A phenylalanine on a helix of glutaredoxin, a small redox protein, offers its aromatic ring to an approaching binder. The rest of this target site includes an acidic patch, a basic patch, and a greasy stretch of methionine and leucine. Our binder is a helical miniprotein of 83 residues.

Target sequence: MSNPIEEEIKKEVADNKILIYGKGTKAMPMCGFTMETIQFFNKYGFPFEVVDVLRNMEKRETLSKMTNWPTLPKVFIGGEFYGDTDILDEMAKKGEIEPLLKKVFGKE

Starting binder sequence: MSAEERQALREAEDRLDYFVYDAIVRAVREEGLSPEEAFEYVIGAAMLIAPQKIRPDATDEEIERIAEEIYEEALRAHRRRHR

In silico complex, binder last:
Amino acid sequence: MSNPIEEEIKKEVADNKILIYGKGTKAMPMCGFTMETIQFFNKYGFPFEVVDVLRNMEKRETLSKMTNWPTLPKVFIGGEFYGDTDILDEMAKKGEIEPLLKKVFGKE
Amino acid sequence: MSAEERQALREAEDRLDYFVYDAIVRAVREEGLSPEEAFEYVIGAAMLIAPQKIRPDATDEEIERIAEEIYEEALRAHRRRHR
Repeated sequence: MSNPIEEEIKKEVADNKILIYGKGTKAMPMCGFTMETIQFFNKYGFPFEVVDVLRNMEKRETLSKMTNWPTLPKVFIGGEFYGDTDILDEMAKKGEIEPLLKKVFGKE
Repeated sequence: MSAEERQALREAEDRLDYFVYDAIVRAVREEGLSPEEAFEYVIGAAMLIAPQKIRPDATDEEIERIAEEIYEEALRAHRRRHR
């Protein structure tokens, strides 16, 4: 049976080309790892959204089940899960981030 | 810090968050803070204390101790502002 929180997450992921679930907001990150992720995307100049789940335990748990990933932050690009900033940093070192973002935003 | 240590630290922070939530509930139920005050002071204390104390290899006992320190600091800070 479908979980309403899961449907909310699916909609958020579908509606936002770059989506970060983290602790705190884009303007006021409340965890160093969330802040790192925001800073990572700021360098590229594409719009991104941060959803604060610090106060929402059920949503955090649902996200972990959906992604099979235990921790925040959780990053989605183009509707696909990409893990956290450590994974994104490795992709950036390989030159994979800019092509991905251009493809997702239709600016190839 | 290695990628493995960074992941362990994220996991330890997540474990701490569960105790921080418990501390917020305690502050409301046992000390009479409003939910907004409890959240403000407990999270504020966590932001101050956790980065200084939590390590990638933190045990559950160490995390519980850190959470108790956070709770105590939250109450001290609230009392200073609300005598």

Every structure and outcome here comes from computed predictions, and none is measured.

In the starting model, the binder's first helix brings Arg6 and Arg10 to the target's Phe33 and its acidic neighbours, and Asp14 and Asp17 to the target's Lys23 and Arg60. The second helix rests against target Met30, Leu54 and Arg55. Each step makes substitutions in the best binder so far, the incumbent, which is replaced only when a variant improves on it.

If we change Ala3 to Pro, we see steady predicted binding. Either residue only grazes target Asp86, and proline is often tolerated in the first turn of a helix, which may explain the indifference. The starting design remains the incumbent.

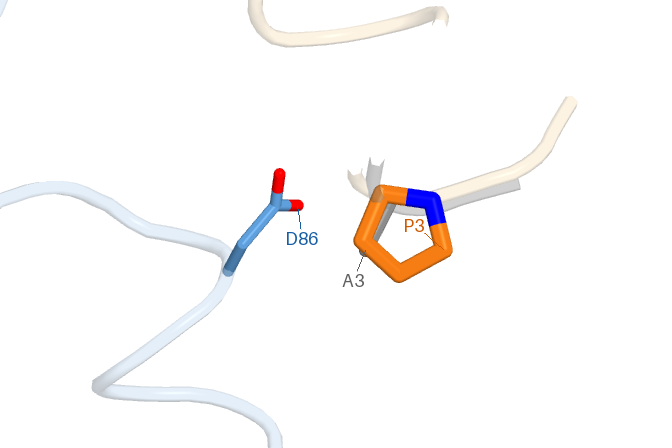
Ala3 to Pro beside target Asp86, with the old side chain gray, the new one orange and the target blue. These views use one predicted model apiece and draw its polar contacts as dashes; a bond that most other predictions lack is treated as absent in the text.

Computationally, the binder carrying Arg6 to Met and Phe39 to Leu binds far less favorably than the incumbent. Arg6 ordinarily lies against target Phe33 and forms salt bridges with target Glu36 and Asp86, while Phe39 leans on target Arg55. The variant cannot be placed reliably. Lost charge pairing is a plausible cause, although this step cannot separate the substitutions.

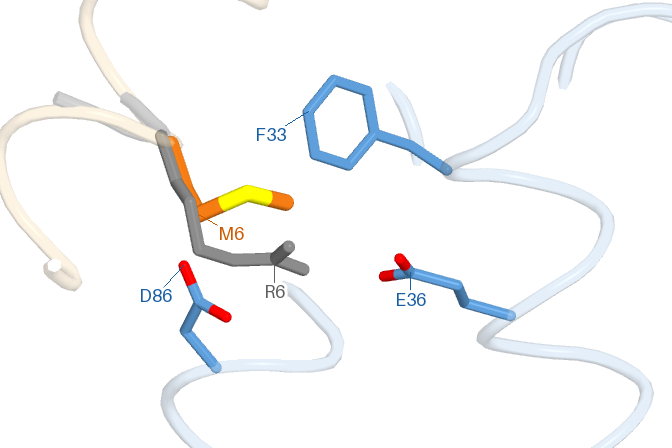
Arg6 to Met, overlaid on the earlier design's pose, with target Phe33, Glu36 and Asp86.

Changing Glu13 to Lys, Asp14 to Glu and Tyr21 to Arg is predicted to be highly detrimental to binding. In the incumbent, Glu13 touches target Phe33, Asp14 pairs with target Lys23 and Arg60, and Tyr21 meets target Leu54 and Met57. Again no dependable arrangement emerges, perhaps because the added positive charges approach a basic part of the target.

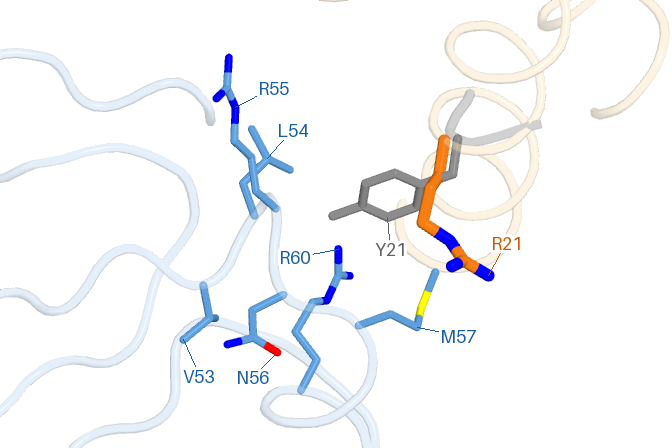
Tyr21 to Arg, overlaid on the earlier design's pose, near target Leu54, Arg55, Met57 and Arg60.

In comparison to the incumbent, the binder carrying Arg6 to Ile shows a large loss of predicted affinity. This substitution alone leaves the binding geometry uncertain. A short, branched hydrocarbon cannot pair with target Glu36 and Asp86, so we infer that the position needs arginine's reach and charge.

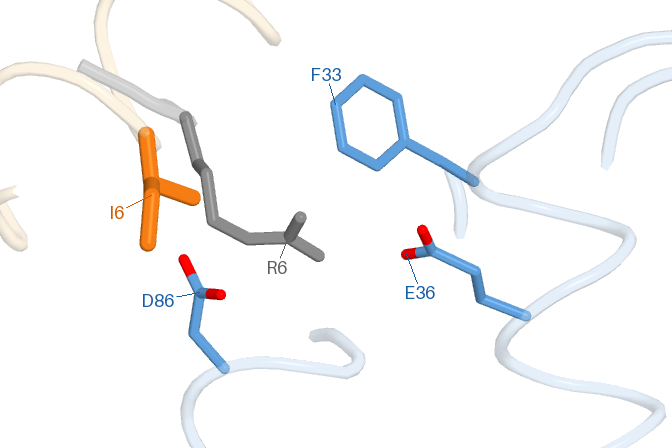
Arg6 to Ile with target Phe33, Glu36 and Asp86.

If we introduce Ile43 to Tyr and Asp57 to Asn, we see tighter predicted binding. Tyr43 keeps isoleucine's contact with target Leu54 but not with target Met30, and the binder's loop residue 57 has no lasting contact in either form. Elsewhere, binder Asp14 gains a hydrogen bond to the backbone of target Leu72, and binder Tyr21 slips off target Leu54. Neither substitution can be credited separately, and both enter the new incumbent.

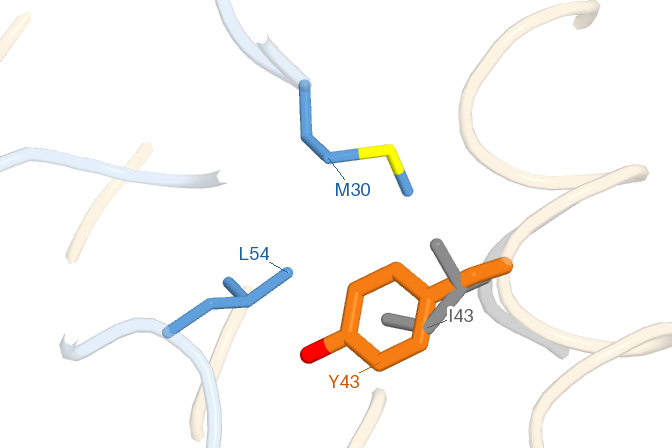
Ile43 to Tyr with target Met30 and Leu54.

Computationally, the binder carrying Arg10 to Asn, Glu13 to Asp and Asp14 to Glu binds less favorably than the incumbent. Asn10 still touches target Phe33 and Thr71 but gives up arginine's salt bridges to target Asp84 and Asp86. The hydrogen bond to target Leu72 passes from binder position 14 to Asn10, and Asp13 pairs with target Lys23. The new contacts apparently fail to repay the losses.

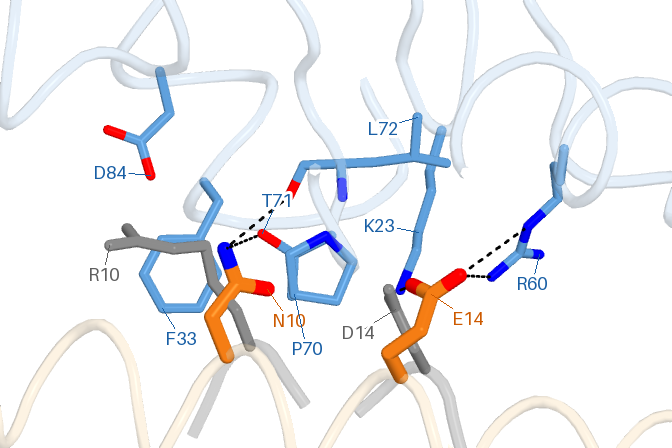
Arg10 to Asn and Asp14 to Glu among target Lys23, Phe33, Arg60, Thr71, Leu72 and Asp84.

Together, Glu13 to Met, Tyr43 to Ile and Ile54 to Leu are predicted to be neutral for binding. Met13 only brushes target Phe33, where glutamate rested, and Ile43 makes glancing contact with target Met30 and Leu54. Binder position 54 has no regular partner. These positions seem tolerant, and the incumbent stands.

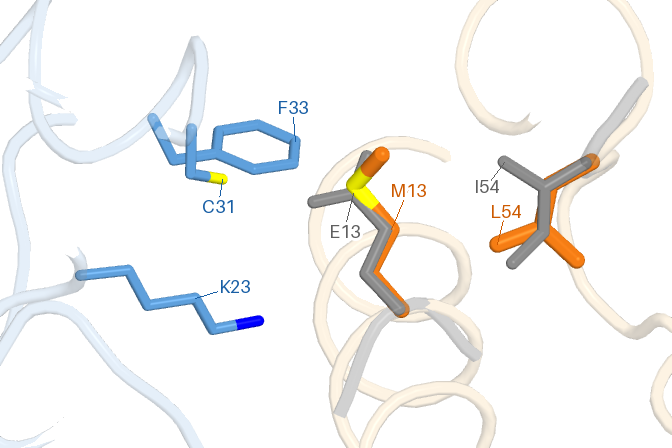
Binder Glu13 to Met and Ile54 to Leu, with target Lys23, Cys31 and Phe33.

Against the incumbent, the binder carrying Arg10 to Ala shows a large loss of computed affinity. The model finds no trustworthy placement for it. A methyl group can presumably replace neither arginine's long stem against target Phe33 and Thr71 nor its charged tip at target Asp84 and Asp86.

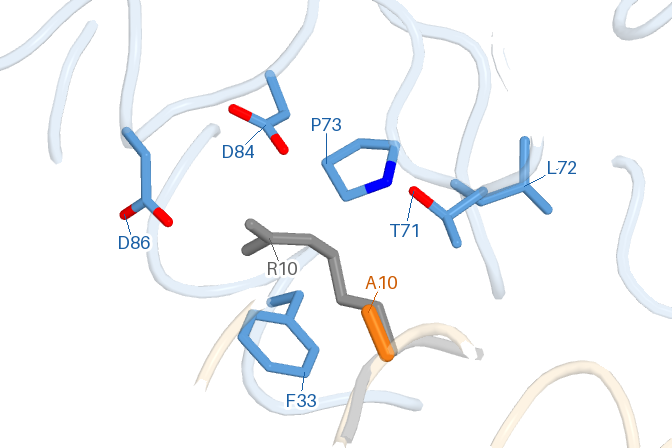
Arg10 to Ala with target Phe33, Thr71, Asp84 and Asp86.

If we change Tyr21 to Leu, the modelled binding tightens. The incumbent's tyrosine has no persistent contact, whereas leucine settles against target Arg55 and Met57. A compact hydrophobic group probably suits the methionine and the hydrocarbon portion of the arginine. Leu21 joins Tyr43 and Asn57 in the incumbent.

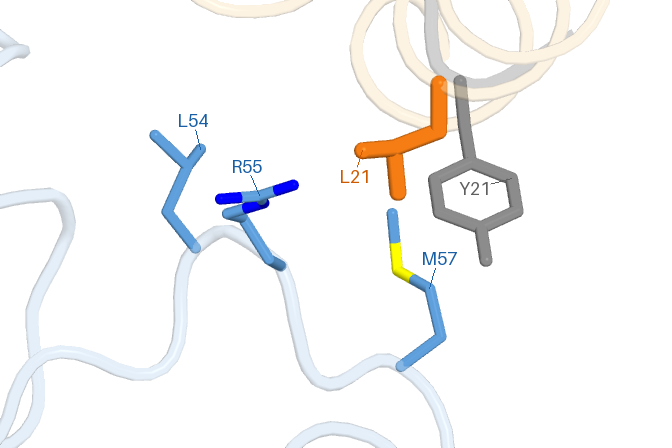
Tyr21 to Leu with target Leu54, Arg55 and Met57.

Computationally, the binder carrying Asp17 to Tyr and Phe39 to Glu binds far less favorably than the incumbent. Tyr17 lies against target Lys23, Cys31 and Leu54 and hydrogen bonds to the backbone of target Met30, but aspartate's salt bridges to target Lys23 and Arg60 vanish. Glu39 adds a salt bridge to target Arg55, while binder Leu21 loses target Met57. Removing an acid from the basic patch may be the main cost, though neither substitution is tested alone.

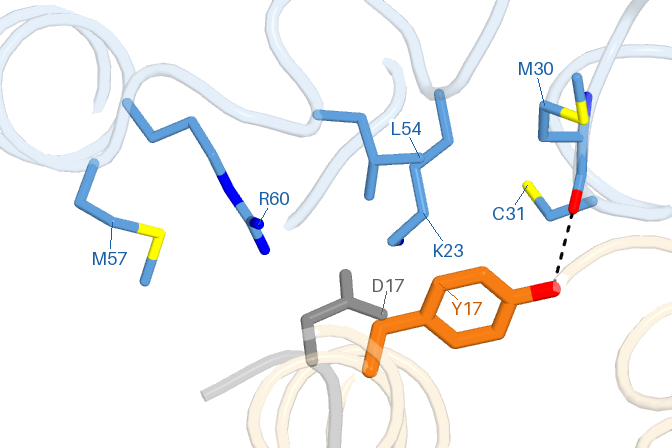
Asp17 to Tyr with target Lys23, Met30, Cys31, Leu54 and Arg60.

Arg10 to Val is expected to be severely detrimental to binding relative to the incumbent. As with alanine, no convincing complex results. Extra hydrophobic bulk appears to be no substitute for a side chain that reaches target Asp84 and Asp86.

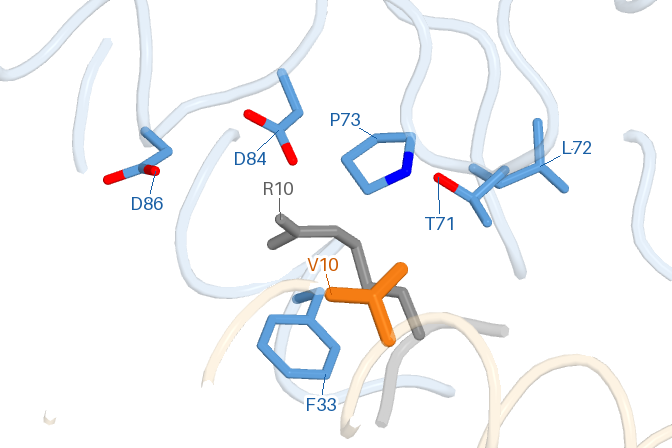
Arg10 to Val with target Phe33, Thr71, Asp84 and Asp86.

In comparison to the incumbent, the binder carrying Ala3 to Arg, Leu9 to Glu and Asp14 to Glu shows a loss of predicted affinity. Arg3 gains a salt bridge to target Glu90, but Glu9 sets a charged side chain against target Phe33, where leucine lay. Glu14 keeps its pairing with target Lys23 and Arg60 yet loses the backbone hydrogen bond to target Leu72. Either the polarity at position 9 or the extra length at 14 could be responsible.

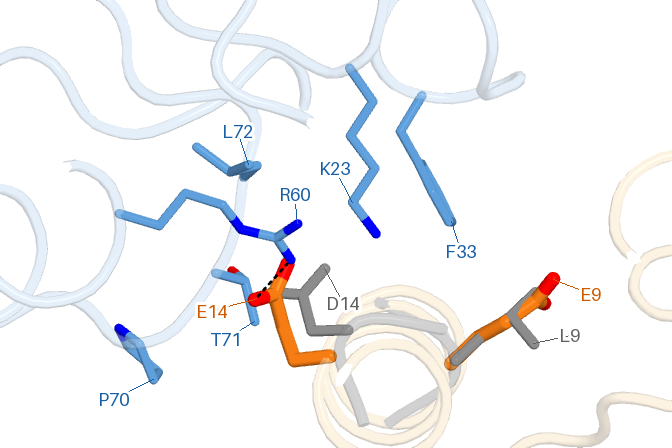
Asp14 to Glu and Leu9 to Glu with target Lys23, Phe33, Arg60, Thr71 and Leu72.

If we introduce Glu13 to Asp, Gln52 to Glu and Ile54 to Leu, predicted binding holds steady. Asp13 exchanges contact with target Phe33 for a salt bridge to target Lys23, seemingly an even trade. Binder positions 52 and 54 have no consistent hold on the target before or after, and nothing is carried forward.

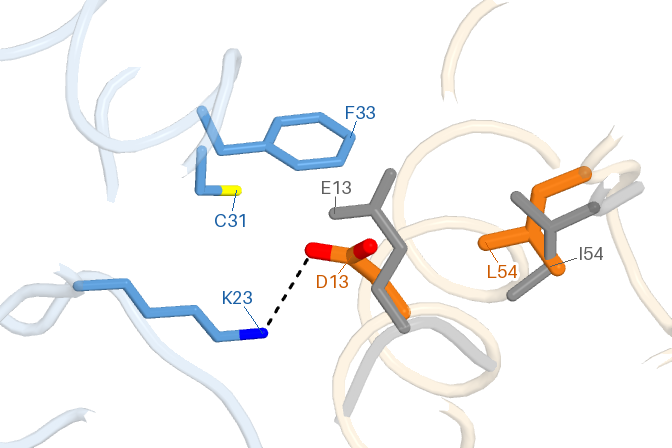
Binder Glu13 to Asp and Ile54 to Leu, with target Lys23, Cys31 and Phe33.

Computationally, the binder carrying Glu13 to Asp, Val25 to Arg and Ile54 to Leu binds comparably to the incumbent. Asp13 makes the same exchange, and neither of the other new residues finds a stable partner. An added salt bridge, then, need not improve a design.

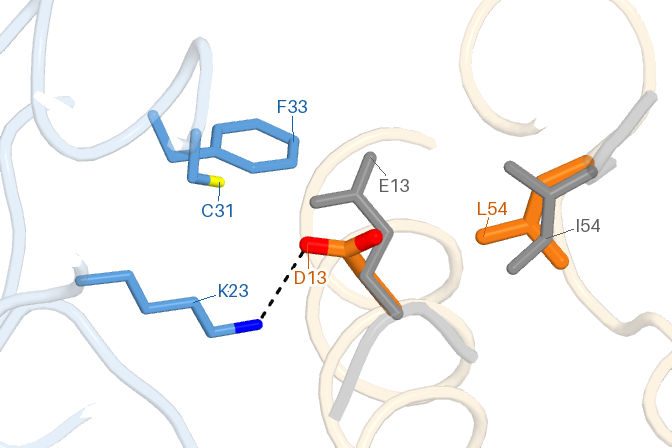
Target Lys23, Cys31 and Phe33 with the binder substitutions Glu13 to Asp and Ile54 to Leu.

Combining Gln7 to Arg with Arg10 to Ile is predicted to be strongly detrimental to binding. Arg7 retains glutamine's hydrogen bond to target Thr71, touches target Trp69, and takes over the salt bridges to target Asp84 and Asp86. Ile10 still meets target Phe33 and Thr71. However, binder Tyr18 loses its hydrogen bond to target Glu61, and binder Asp17 no longer nestles against target Arg60. The contacts hardly explain so large a drop, but they suggest that the arginine's position matters as well as its charge.

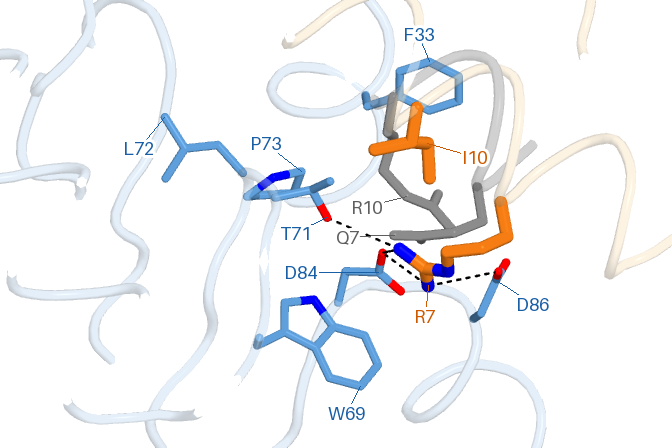
Arg10 to Ile and Gln7 to Arg with target Phe33, Trp69, Thr71, Asp84 and Asp86.

Compared with the incumbent, the binder carrying Leu21 to Phe shows essentially no change in predicted affinity. The ring preserves the contacts with target Arg55 and Met57 and extends to target Leu54. Since phenylalanine matches leucine, tyrosine's drawback may have been its hydroxyl rather than its ring. Leu21 stays.

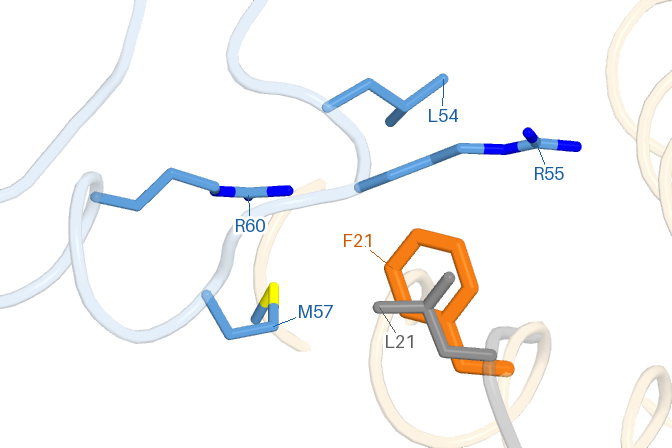
Leu21 to Phe with target Leu54, Arg55, Met57 and Arg60.

If we introduce Val25 to Glu, Arg29 to Glu and Tyr43 to Ile, we see tighter predicted binding. Tyr43 by now touches both Met30 and Leu54 of the target, and isoleucine keeps only Met30, while binder Asp17 gains packing against target Lys23. Binder positions 25 and 29 make no sustained contact in either form, so the contacts offer little explanation. Added negative charge might attract the target's basic residues from a distance. All three substitutions pass into the incumbent.

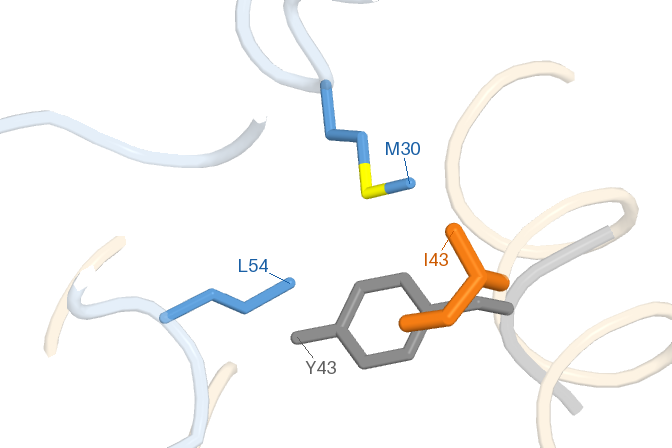
Tyr43 to Ile with target Met30 and Leu54.

Computationally, the binder carrying Glu13 to Met, Val20 to Leu and Leu21 to Gln binds about as well as the incumbent. Met13 and Gln21 merely skim target Phe33 and Met57, respectively, and binder position 20 remains unengaged. Binder Phe39 and Ile43 pick up contact with target Leu54, which may offset the lost packing. The incumbent is retained.

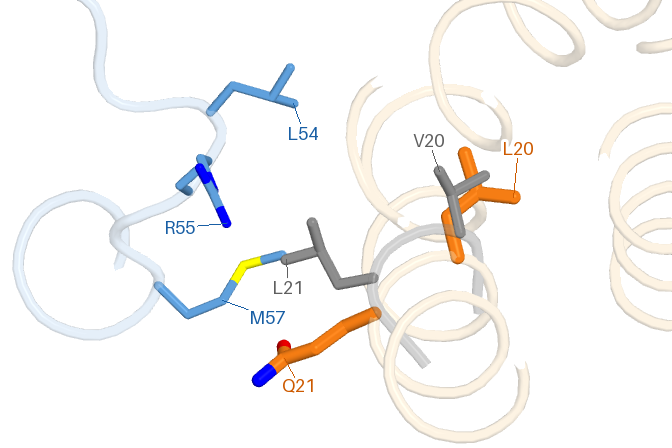
Leu21 to Gln and Val20 to Leu with target Leu54, Arg55 and Met57.

The best design overall therefore carries Tyr21 to Leu, Val25 to Glu, Arg29 to Glu and Asp57 to Asn, with position 43 back at isoleucine. It is predicted to bind far better than the starting design, through a confidently modelled interface.

Final binder sequence: MSAEERQALREAEDRLDYFVLDAIERAVEEEGLSPEEAFEYVIGAAMLIAPQKIRPNATDEEIERIAEEIYEEALRAHRRRHR

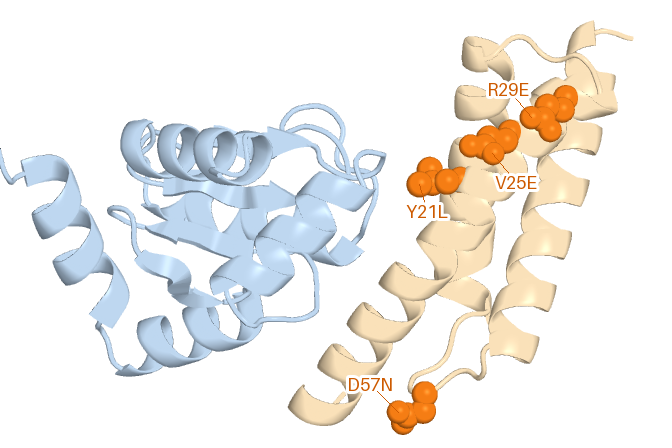
The whole final complex, with the target pale blue, the binder pale orange and side chains that differ from the start as orange spheres.

The predictions favor a binder that answers each charged patch of this target with the opposite charge. Binder positions 6 and 10 call for arginine, whose stem lies on target Phe33 while its tip reaches the patch formed by target Glu36, Asp84 and Asp86. Aspartates at binder positions 14 and 17 suit target Lys23 and Arg60, with Asp14 also bonding to the backbone of target Leu72, although the evidence for both comes from combined substitutions.

Around this core, the predictions favor leucine or phenylalanine over tyrosine at binder position 21, facing target Arg55 and Met57, with glutamine tolerated in one combination. The best design also keeps hydrophobic Leu9 on target Phe33, and Phe39, Ile43 and Met47 on target Met30. Binder position 13 accepts several side chains, and acids at 25 and 29 may help. The changes to avoid are shortening or relocating the key arginines and, less certainly, lengthening Asp14, removing the charge of Asp17, or bringing positive charge toward the target's basic patch.